Student: The target is a GNAT family acetyltransferase from Lachnospiraceae: MITDHNLPLNYIKKENLTGSYQGMRFMFTKEEEGLLVYIWPEPYCFEKTEDAKKTAKLFDFSEEGKLAAIDWMNEQYQARKSEWQSAVDY

The starting design is a 92-residue minibinder: SLKERIRIILKLLKQLAKQGNPVIHDFIDKVREKALDPNLTAADMKELMKREKKKIIKYFDILIKEHGSKAYIYLKRSFVRKVDKAIAILDQ

In silico complex, binder last:
Amino acid sequence: MITDHNLPLNYIKKENLTGSYQGMRFMFTKEEEGLLVYIWPEPYCFEKTEDAKKTAKLFDFSEEGKLAAIDWMNEQYQARKSEWQSAVDY
Amino acid sequence: SLKERIRIILKLLKQLAKQGNPVIHDFIDKVREKALDPNLTAADMKELMKREKKKIIKYFDILIKEHGSKAYIYLKRSFVRKVDKAIAILDQ
């Protein structure tokens, strides 16, 4: 599962953080005062992936918001597992 | 051949994946994505690896500062060593 100690807000406030978990790719970005999180299936990076394949949600830019984002991402992973697993063979 | 070198590189990089870090997994995914380009050159892959190496070093430096963990120091060292070896393979 995705965990919080690998996702430092001090990095995210300066740089988009991209990551991957078993076929689900993700990006954390600072949107003004919020934490905007995108998820999409492999194989392509954010810029090459169709917008229709991206799901986004805004959270508070805080440790609490980050924990809520991680819970949401893990929930989305389980709820849409076939979508992520079909991309894993690369 | 370049195709063979990339297969060797991906095998090397997968050793890092066992530690479960999603930024490292993303790096490996970026290498796989780049490898799908039918016009790929060794120079293109090397540029990707150098660019991502710099970003991921900054990421680890922040984790080390925040957590003070020798585990992150070790992971950073292992990542750098394996990426440098991958770049050297591309120069063959």

How does it sit on the target?

Tutor: Every structure and every effect on binding here is computed, not measured. On binder helix 2, P22 and V23 rest against target F26 and L17 respectively, while D26 and E33 form salt bridges with target R25. On helix 3, Y59, I62 and L63 cover a patch made of target N6, P8, N10 and Y11. Binder N21, H67 and Y72 add hydrogen bonds around target H5 and N6. This design is our first incumbent, the one a mutant has to beat.

Student: Does E66->K disrupt the binder's association with the target?

Tutor: No, predicted association is essentially unaffected, so E66 stays. This helix 3 glutamate hydrogen-bonds to target N10. Lysine instead forms a salt bridge with target E63, but also approaches the target's own K66. The new attraction may roughly offset the repulsion and the lost bond.

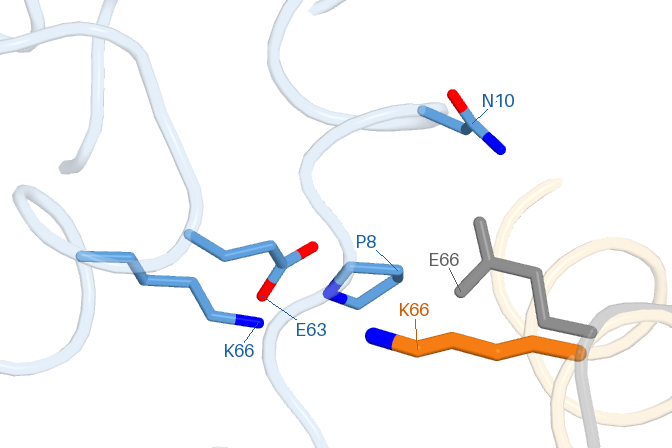
Binder E66->K, with the old side chain gray, the new one orange, and target P8, N10, E63 and K66 blue. Dashes in these pictures mark polar contacts in a single prediction; a bond that most other predictions lack is treated as absent in the text.

Student: True or false: E33->R would boost the binder's predicted affinity.

Tutor: False; predicted affinity goes down. From helix 2, E33 pairs with target R25, lies against target Y44 and C45, and hydrogen-bonds to the C45 backbone. Arginine trades all that for packing and a backbone hydrogen bond at target P43. A positive side chain probably suits the neighborhood of target R25 poorly.

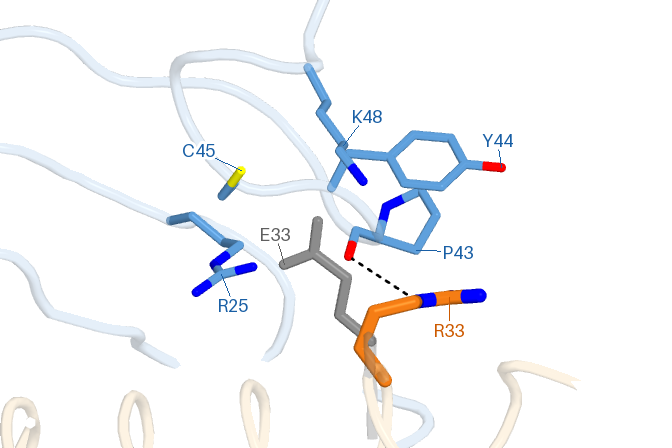
Binder E33->R beside target R25, P43, Y44 and C45.

Student: I'm tempted to drop E33->R with L36->M from the panel. Would that mean missing a better design?

Tutor: No, drop it; computed binding declines. Of the glutamate's partners, arginine keeps only target Y44. Further along helix 2, L36 leans on target Y90, whereas methionine finds no stable partner. Both positions lose contacts, and methionine does not rescue the charge reversal.

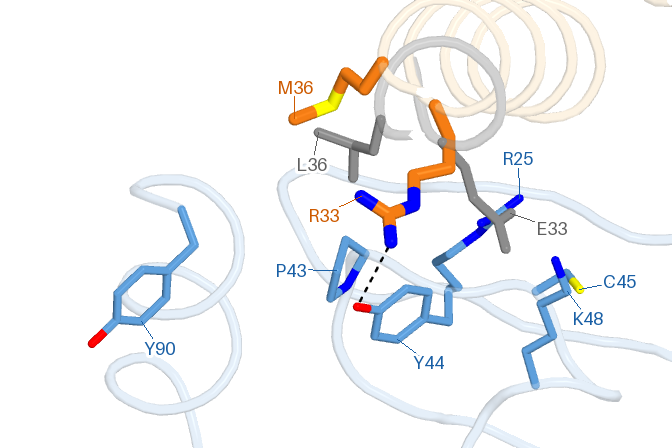
Binder E33->R and L36->M with target R25, Y44, C45 and Y90.

Student: Would swapping the incumbent for the H25->Q mutant improve our hit?

Tutor: Yes, it is a predicted improvement, and this mutant becomes the incumbent. Histidine and glutamine both rest against target S20 from helix 2, so the contacts don't explain the gain. A flexible, neutral amide might fit beside that small polar residue more easily than a ring.

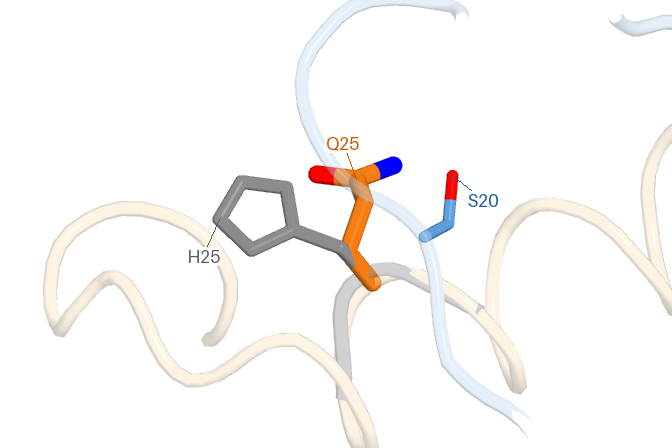
Binder H25->Q next to target S20.

Student: Does V23->Q together with Y59->V disrupt association?

Tutor: Yes, modelled association is severely disrupted. Glutamine still touches target L17, as V23 does. Valine at 59 keeps target P8 and Y11 but loses the tyrosine's reach to target L17 and N6, including a backbone hydrogen bond. Binder H67 and Y72 each lose a hydrogen bond too, although binder K58 gains contact with target Y11. Removing the large ring could be costly, but this pair cannot apportion the blame.

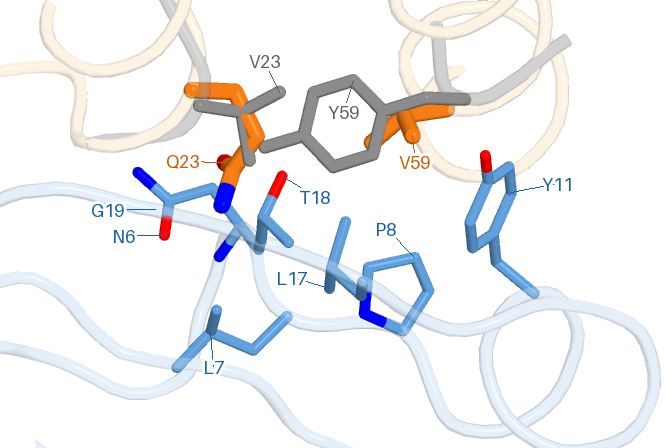
Binder V23->Q and Y59->V among target N6, P8, Y11 and L17.

Student: True or false: E33->D would raise the computed affinity.

Tutor: False; computed affinity falls. Aspartate keeps the negative charge but is one methylene shorter. It still touches target Y44, yet the salt bridge to target R25 and both contacts with target C45 disappear. This suggests that the position needs reach as well as charge.

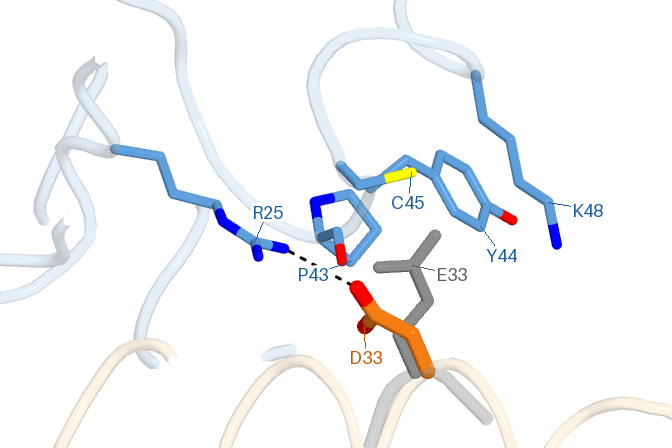
Binder E33->D near target R25, Y44 and C45.

Student: Would I miss a better design by dropping Y59->F with I62->M?

Tutor: No, let it go; predicted binding declines sharply. On helix 3, phenylalanine keeps the tyrosine's packing partners but cannot hydrogen-bond to the target N6 backbone. Methionine meets target P8, N10 and Y11, just as isoleucine does. Elsewhere, binder P22 leaves target N6, and binder H67 loses its bond to the target H5 backbone. Either substitution could contribute, since keeping the same neighbors need not mean fitting them equally well.

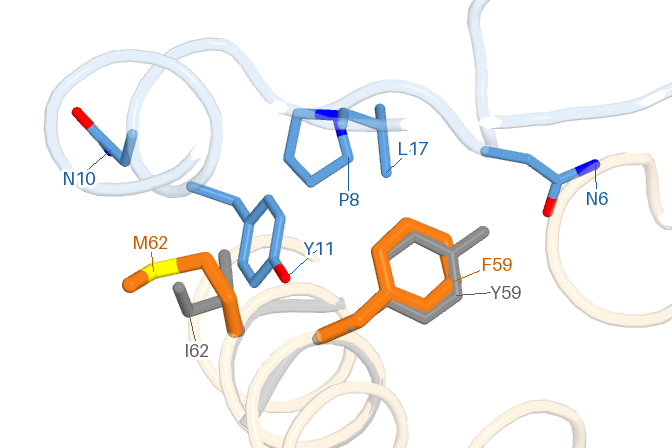
Binder Y59->F and I62->M with target N6, P8, N10, Y11 and L17.

Student: Would a mutant carrying Q25->L and H67->R improve on the incumbent?

Tutor: No, the prediction is a setback. Leucine at 25 contacts target Y90 in place of S20. On helix 3, arginine stays against target H5 but loses the histidine's hydrogen bond to that backbone, and it brings a positive charge near target K66. That exchange looks unfavorable, though its effect can't be separated from the leucine's.

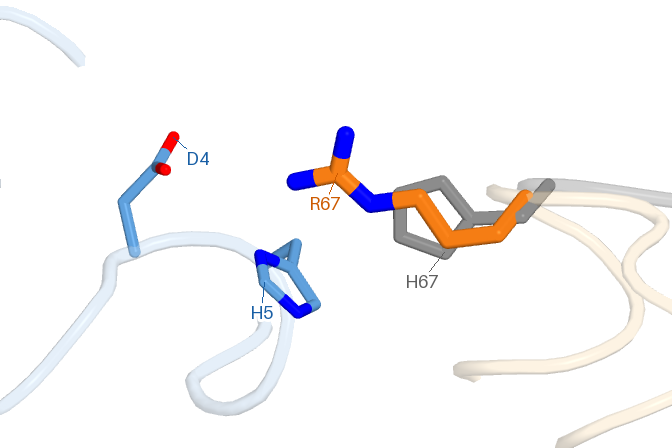
Binder H67->R beside target D4 and H5.

Student: Does V23->E disrupt the binder's association with the target?

Tutor: Yes, predicted association is badly disrupted. V23 sits against target L17, one hydrophobic side chain on another. The glutamate mutant cannot be placed reliably on the target, so there are no new contacts to interpret. A plausible cause is the cost of stripping water from a charge beside a leucine.

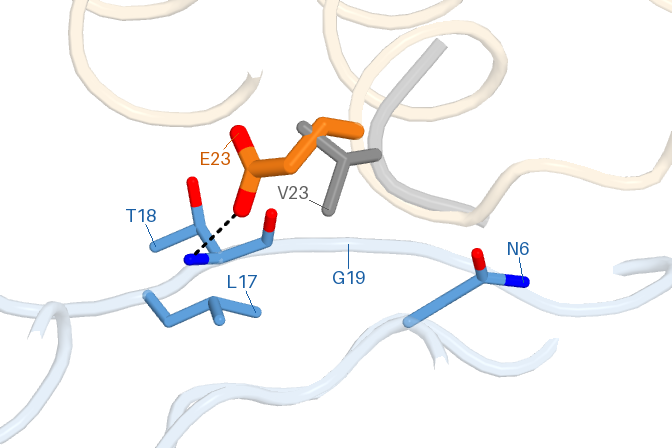
Binder V23->E with target N6, L17, T18 and G19.

Student: True or false: Y59->F alone would boost predicted affinity.

Tutor: False; predicted affinity drops. The ring still covers target N6, P8, Y11 and L17, but its hydrogen bond to the N6 backbone goes, as does the one from binder H67 to target H5. The hydroxyl seems to matter, though not necessarily through that particular bond. The earlier pairing with I62->M fares worse still, suggesting that methionine adds a cost there.

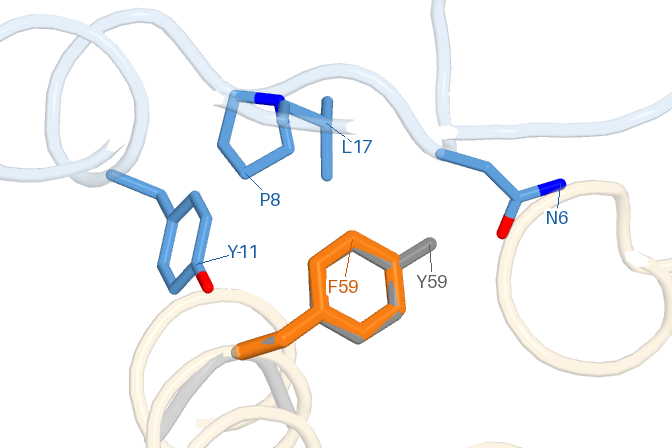
Binder Y59->F among target N6, P8, Y11 and L17.

Student: Suppose I leave V23->Q with L63->V off the panel. Am I passing up a better design?

Tutor: No, binding is expected to weaken. Glutamine retains target L17 and adds a hydrogen bond to the target T18 backbone. L63 spans target N6 and P8, while the shorter valine reaches only P8. Binder K58 picks up target Y11, but binder N21 and P22 lose contacts with target N6, and binder H67 loses its bond to target H5. Those losses may outweigh the gains, though neither substitution is isolated.

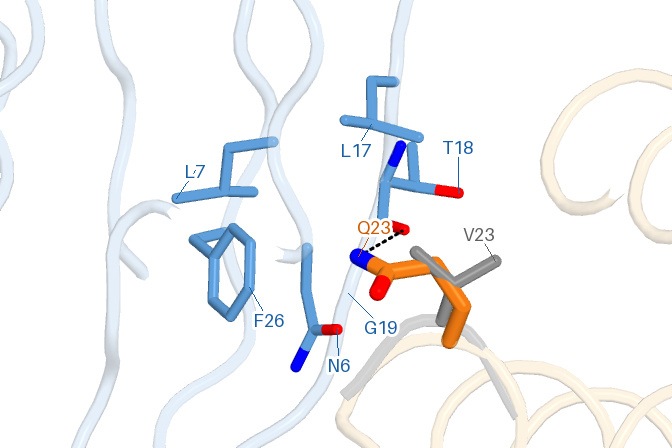
Binder V23->Q near target N6, L17, T18 and F26.

Student: Would trading the incumbent for the K58->Q mutant improve our hit?

Tutor: No, it's predicted to be a lateral change, and K58 stays. This helix 3 lysine can form a salt bridge with target E15, whereas glutamine only grazes target Y11. The bridge apparently contributes little, as is common for charge pairs exposed to water.

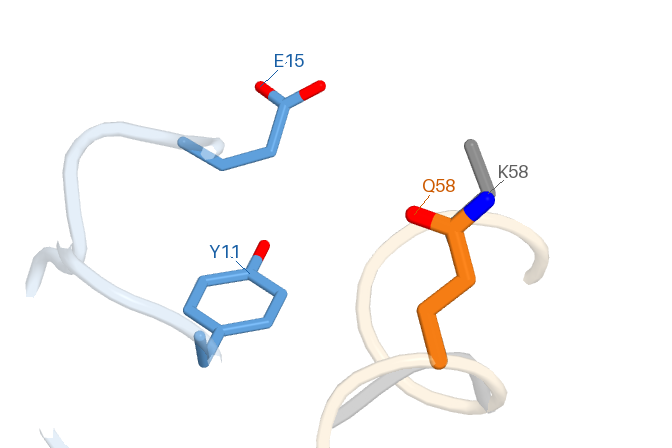
Binder K58->Q with target Y11 and E15.

Student: Does L63->F interfere with association?

Tutor: Yes, computed association suffers greatly. Phenylalanine gives up the leucine's place against target N6 and P8 and touches target H5 instead. Hydrogen bonds from binder N21 to target N6 and from binder Y72 to the target H5 backbone also vanish. The site seems to favor leucine's shape, and a rigid ring may unsettle the polar contacts around it.

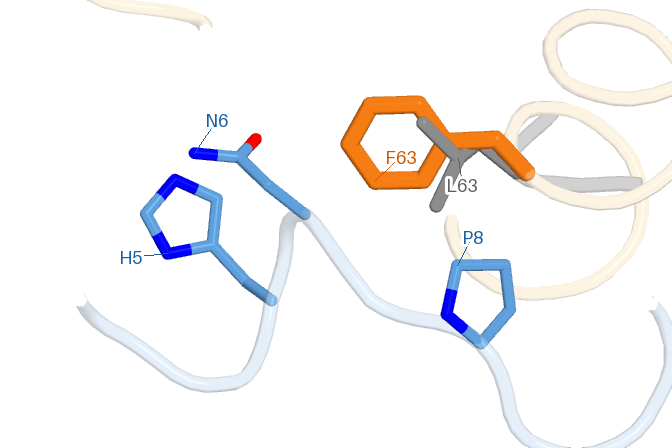
Binder L63->F beside target H5, N6 and P8.

Student: True or false: P22->V would increase the modelled affinity.

Tutor: False; modelled affinity stays level, and the incumbent stands. On helix 2, proline contacts target N6 and F26, while valine contacts target S20, Y21 and F26. Both make a backbone-to-backbone hydrogen bond with target S20, so this looks like an even exchange between small nonpolar residues.

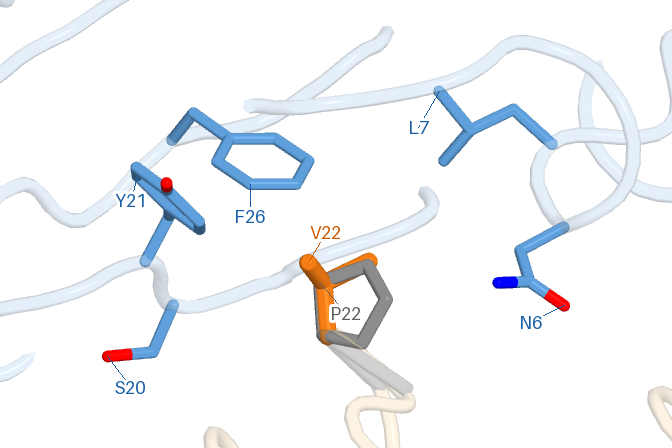
Binder P22->V with target N6, S20, Y21 and F26.

Student: I'm tempted to drop P22->L with D26->G. Would that mean missing a better design?

Tutor: Yes, keep it; it is predicted to bind better and becomes the incumbent, with H25->Q retained. Leucine preserves the backbone bond to target S20 and the contact with F26, and reaches target I2 and Y21 in place of N6. Glycine surrenders the aspartate's salt bridge to target R25 and hydrogen bond to target T18, and merely brushes target G19 and S20.

Binder N21 and Y59 also let go of target N6, while binder H67 settles against it and binder K58 meets target Y11. Leucine may cover more hydrophobic surface, or glycine may relieve crowding, but neither can be credited alone.

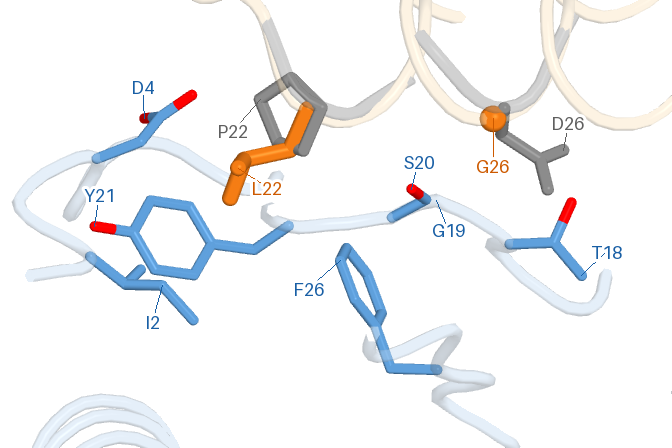
Binder P22->L and D26->G among target I2, T18, G19, S20, Y21 and F26.

Student: Would adding K30->L and K55->Y to this incumbent improve our hit?

Tutor: No, it's a computed setback. On helix 2, K30 hydrogen-bonds to target T18, which leucine's side chain cannot do; it only skims target R25 and C45. On helix 3, tyrosine lies against target E15, as K55 does. Binder Y59 regains target N6 while binder H67 loses it. The missing bond to target T18 is a reasonable suspect, but the tyrosine may share responsibility.

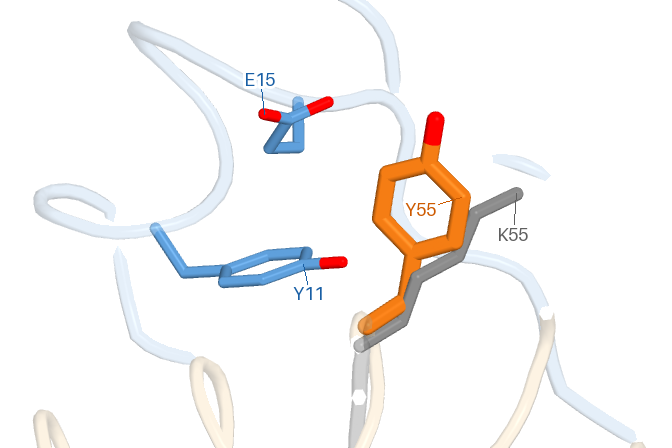
Binder K55->Y next to target Y11 and E15.

Student: Does Y59->F disrupt association now that the binder carries L22 and G26?

Tutor: Yes, predicted association is heavily disrupted. Here tyrosine rests on target P8, Y11 and L17 without a hydrogen bond to N6. Phenylalanine keeps those partners and adds target N6, while binder K58 loses target Y11. These contacts hardly explain so large a decline, and the bond to target N6 cannot be the whole reason tyrosine is preferred.

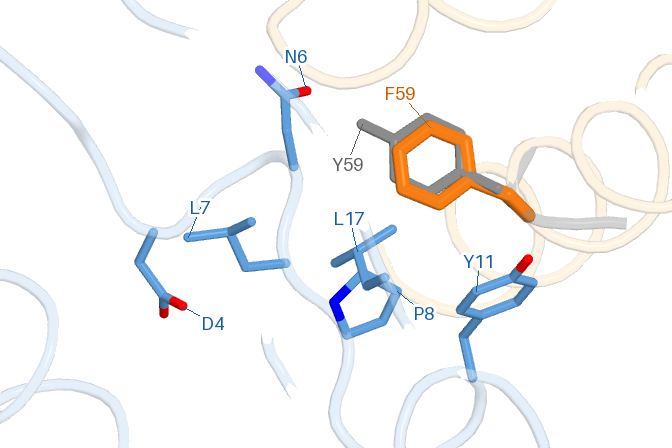
Binder Y59->F with target D4, N6, P8, Y11 and L17.

Student: True or false: D29->W would boost predicted affinity.

Tutor: False; predicted affinity falls steeply. On helix 2, D29 hydrogen-bonds to target S20 while lying against the like-charged target E42. Tryptophan removes that repulsion and spreads over target G19, S20, R25 and E42, but the binder shifts. Binder L22 loses target Y21 and its backbone bond to S20, and binder V23 leaves target L17. New contacts, from binder G20, L22 and Q25 to target T3, F28 and F26 respectively, apparently don't compensate. The ring is probably too bulky for the original seating.

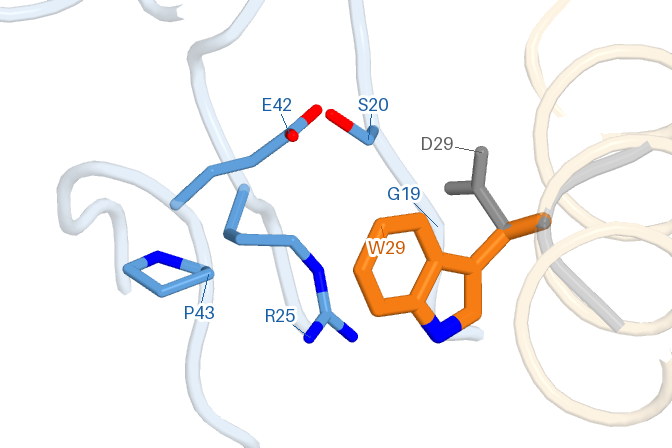
Binder D29->W with target G19, S20, R25 and E42, the old binder laid onto the new pose.

Student: If I skip E33->R on this incumbent, do I miss a better design?

Tutor: No, skip it; binding is predicted to be far weaker. Arginine finds a salt bridge with target E47 but forfeits the glutamate's contacts with target R25, Y44 and C45. A new charge pair seems a poor replacement for a side chain that combines charge pairing, packing and a backbone hydrogen bond.

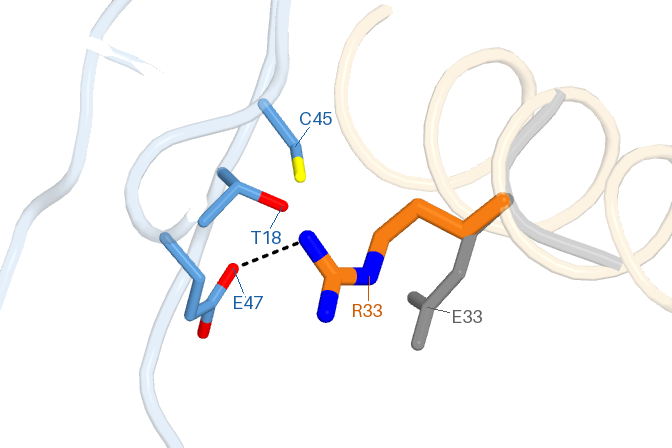
Binder E33->R with target T18, C45 and E47, the old binder laid onto the new pose.

Student: Which design comes out best overall?

Tutor: The one carrying P22->L, H25->Q and D26->G. It is predicted to bind far better than the start, and its interface is modelled with confidence. Its sequence is: SLKERIRIILKLLKQLAKQGNLVIQGFIDKVREKALDPNLTAADMKELMKREKKKIIKYFDILIKEHGSKAYIYLKRSFVRKVDKAIAILDQ

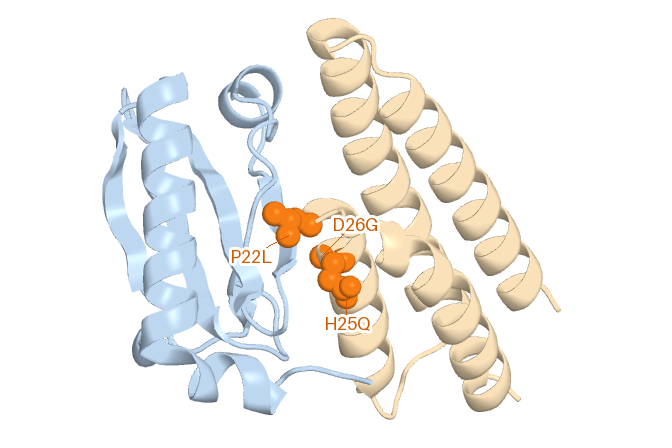
The whole final complex, with the target pale blue, the binder pale orange and the side chains that differ from the start as orange spheres.

Student: So what does this target want from a binder?

Tutor: On binder helix 2, the predictions favor nonpolar side chains at 22 and 23: leucine against target I2, Y21 and F26, in combination with glycine at 26, and valine against target L17. They favor glutamine at 25 beside target S20, and glutamate at 33, with the charge and length to engage target R25 and the C45 backbone. On helix 3, they favor keeping Y59, hydroxyl included, with I62 and L63 around target P8 and its neighbors. Binder positions 58 and 66 look more forgiving, though each has just one substitution to judge by.

The predictions argue against a negative charge at binder position 23, a shorter or positive side chain at 33, phenylalanine at 59, and bulky rings at 29 or 63. They tend to favor a close fit at the existing contacts, because a new salt bridge or hydrogen bond often comes at the expense of others.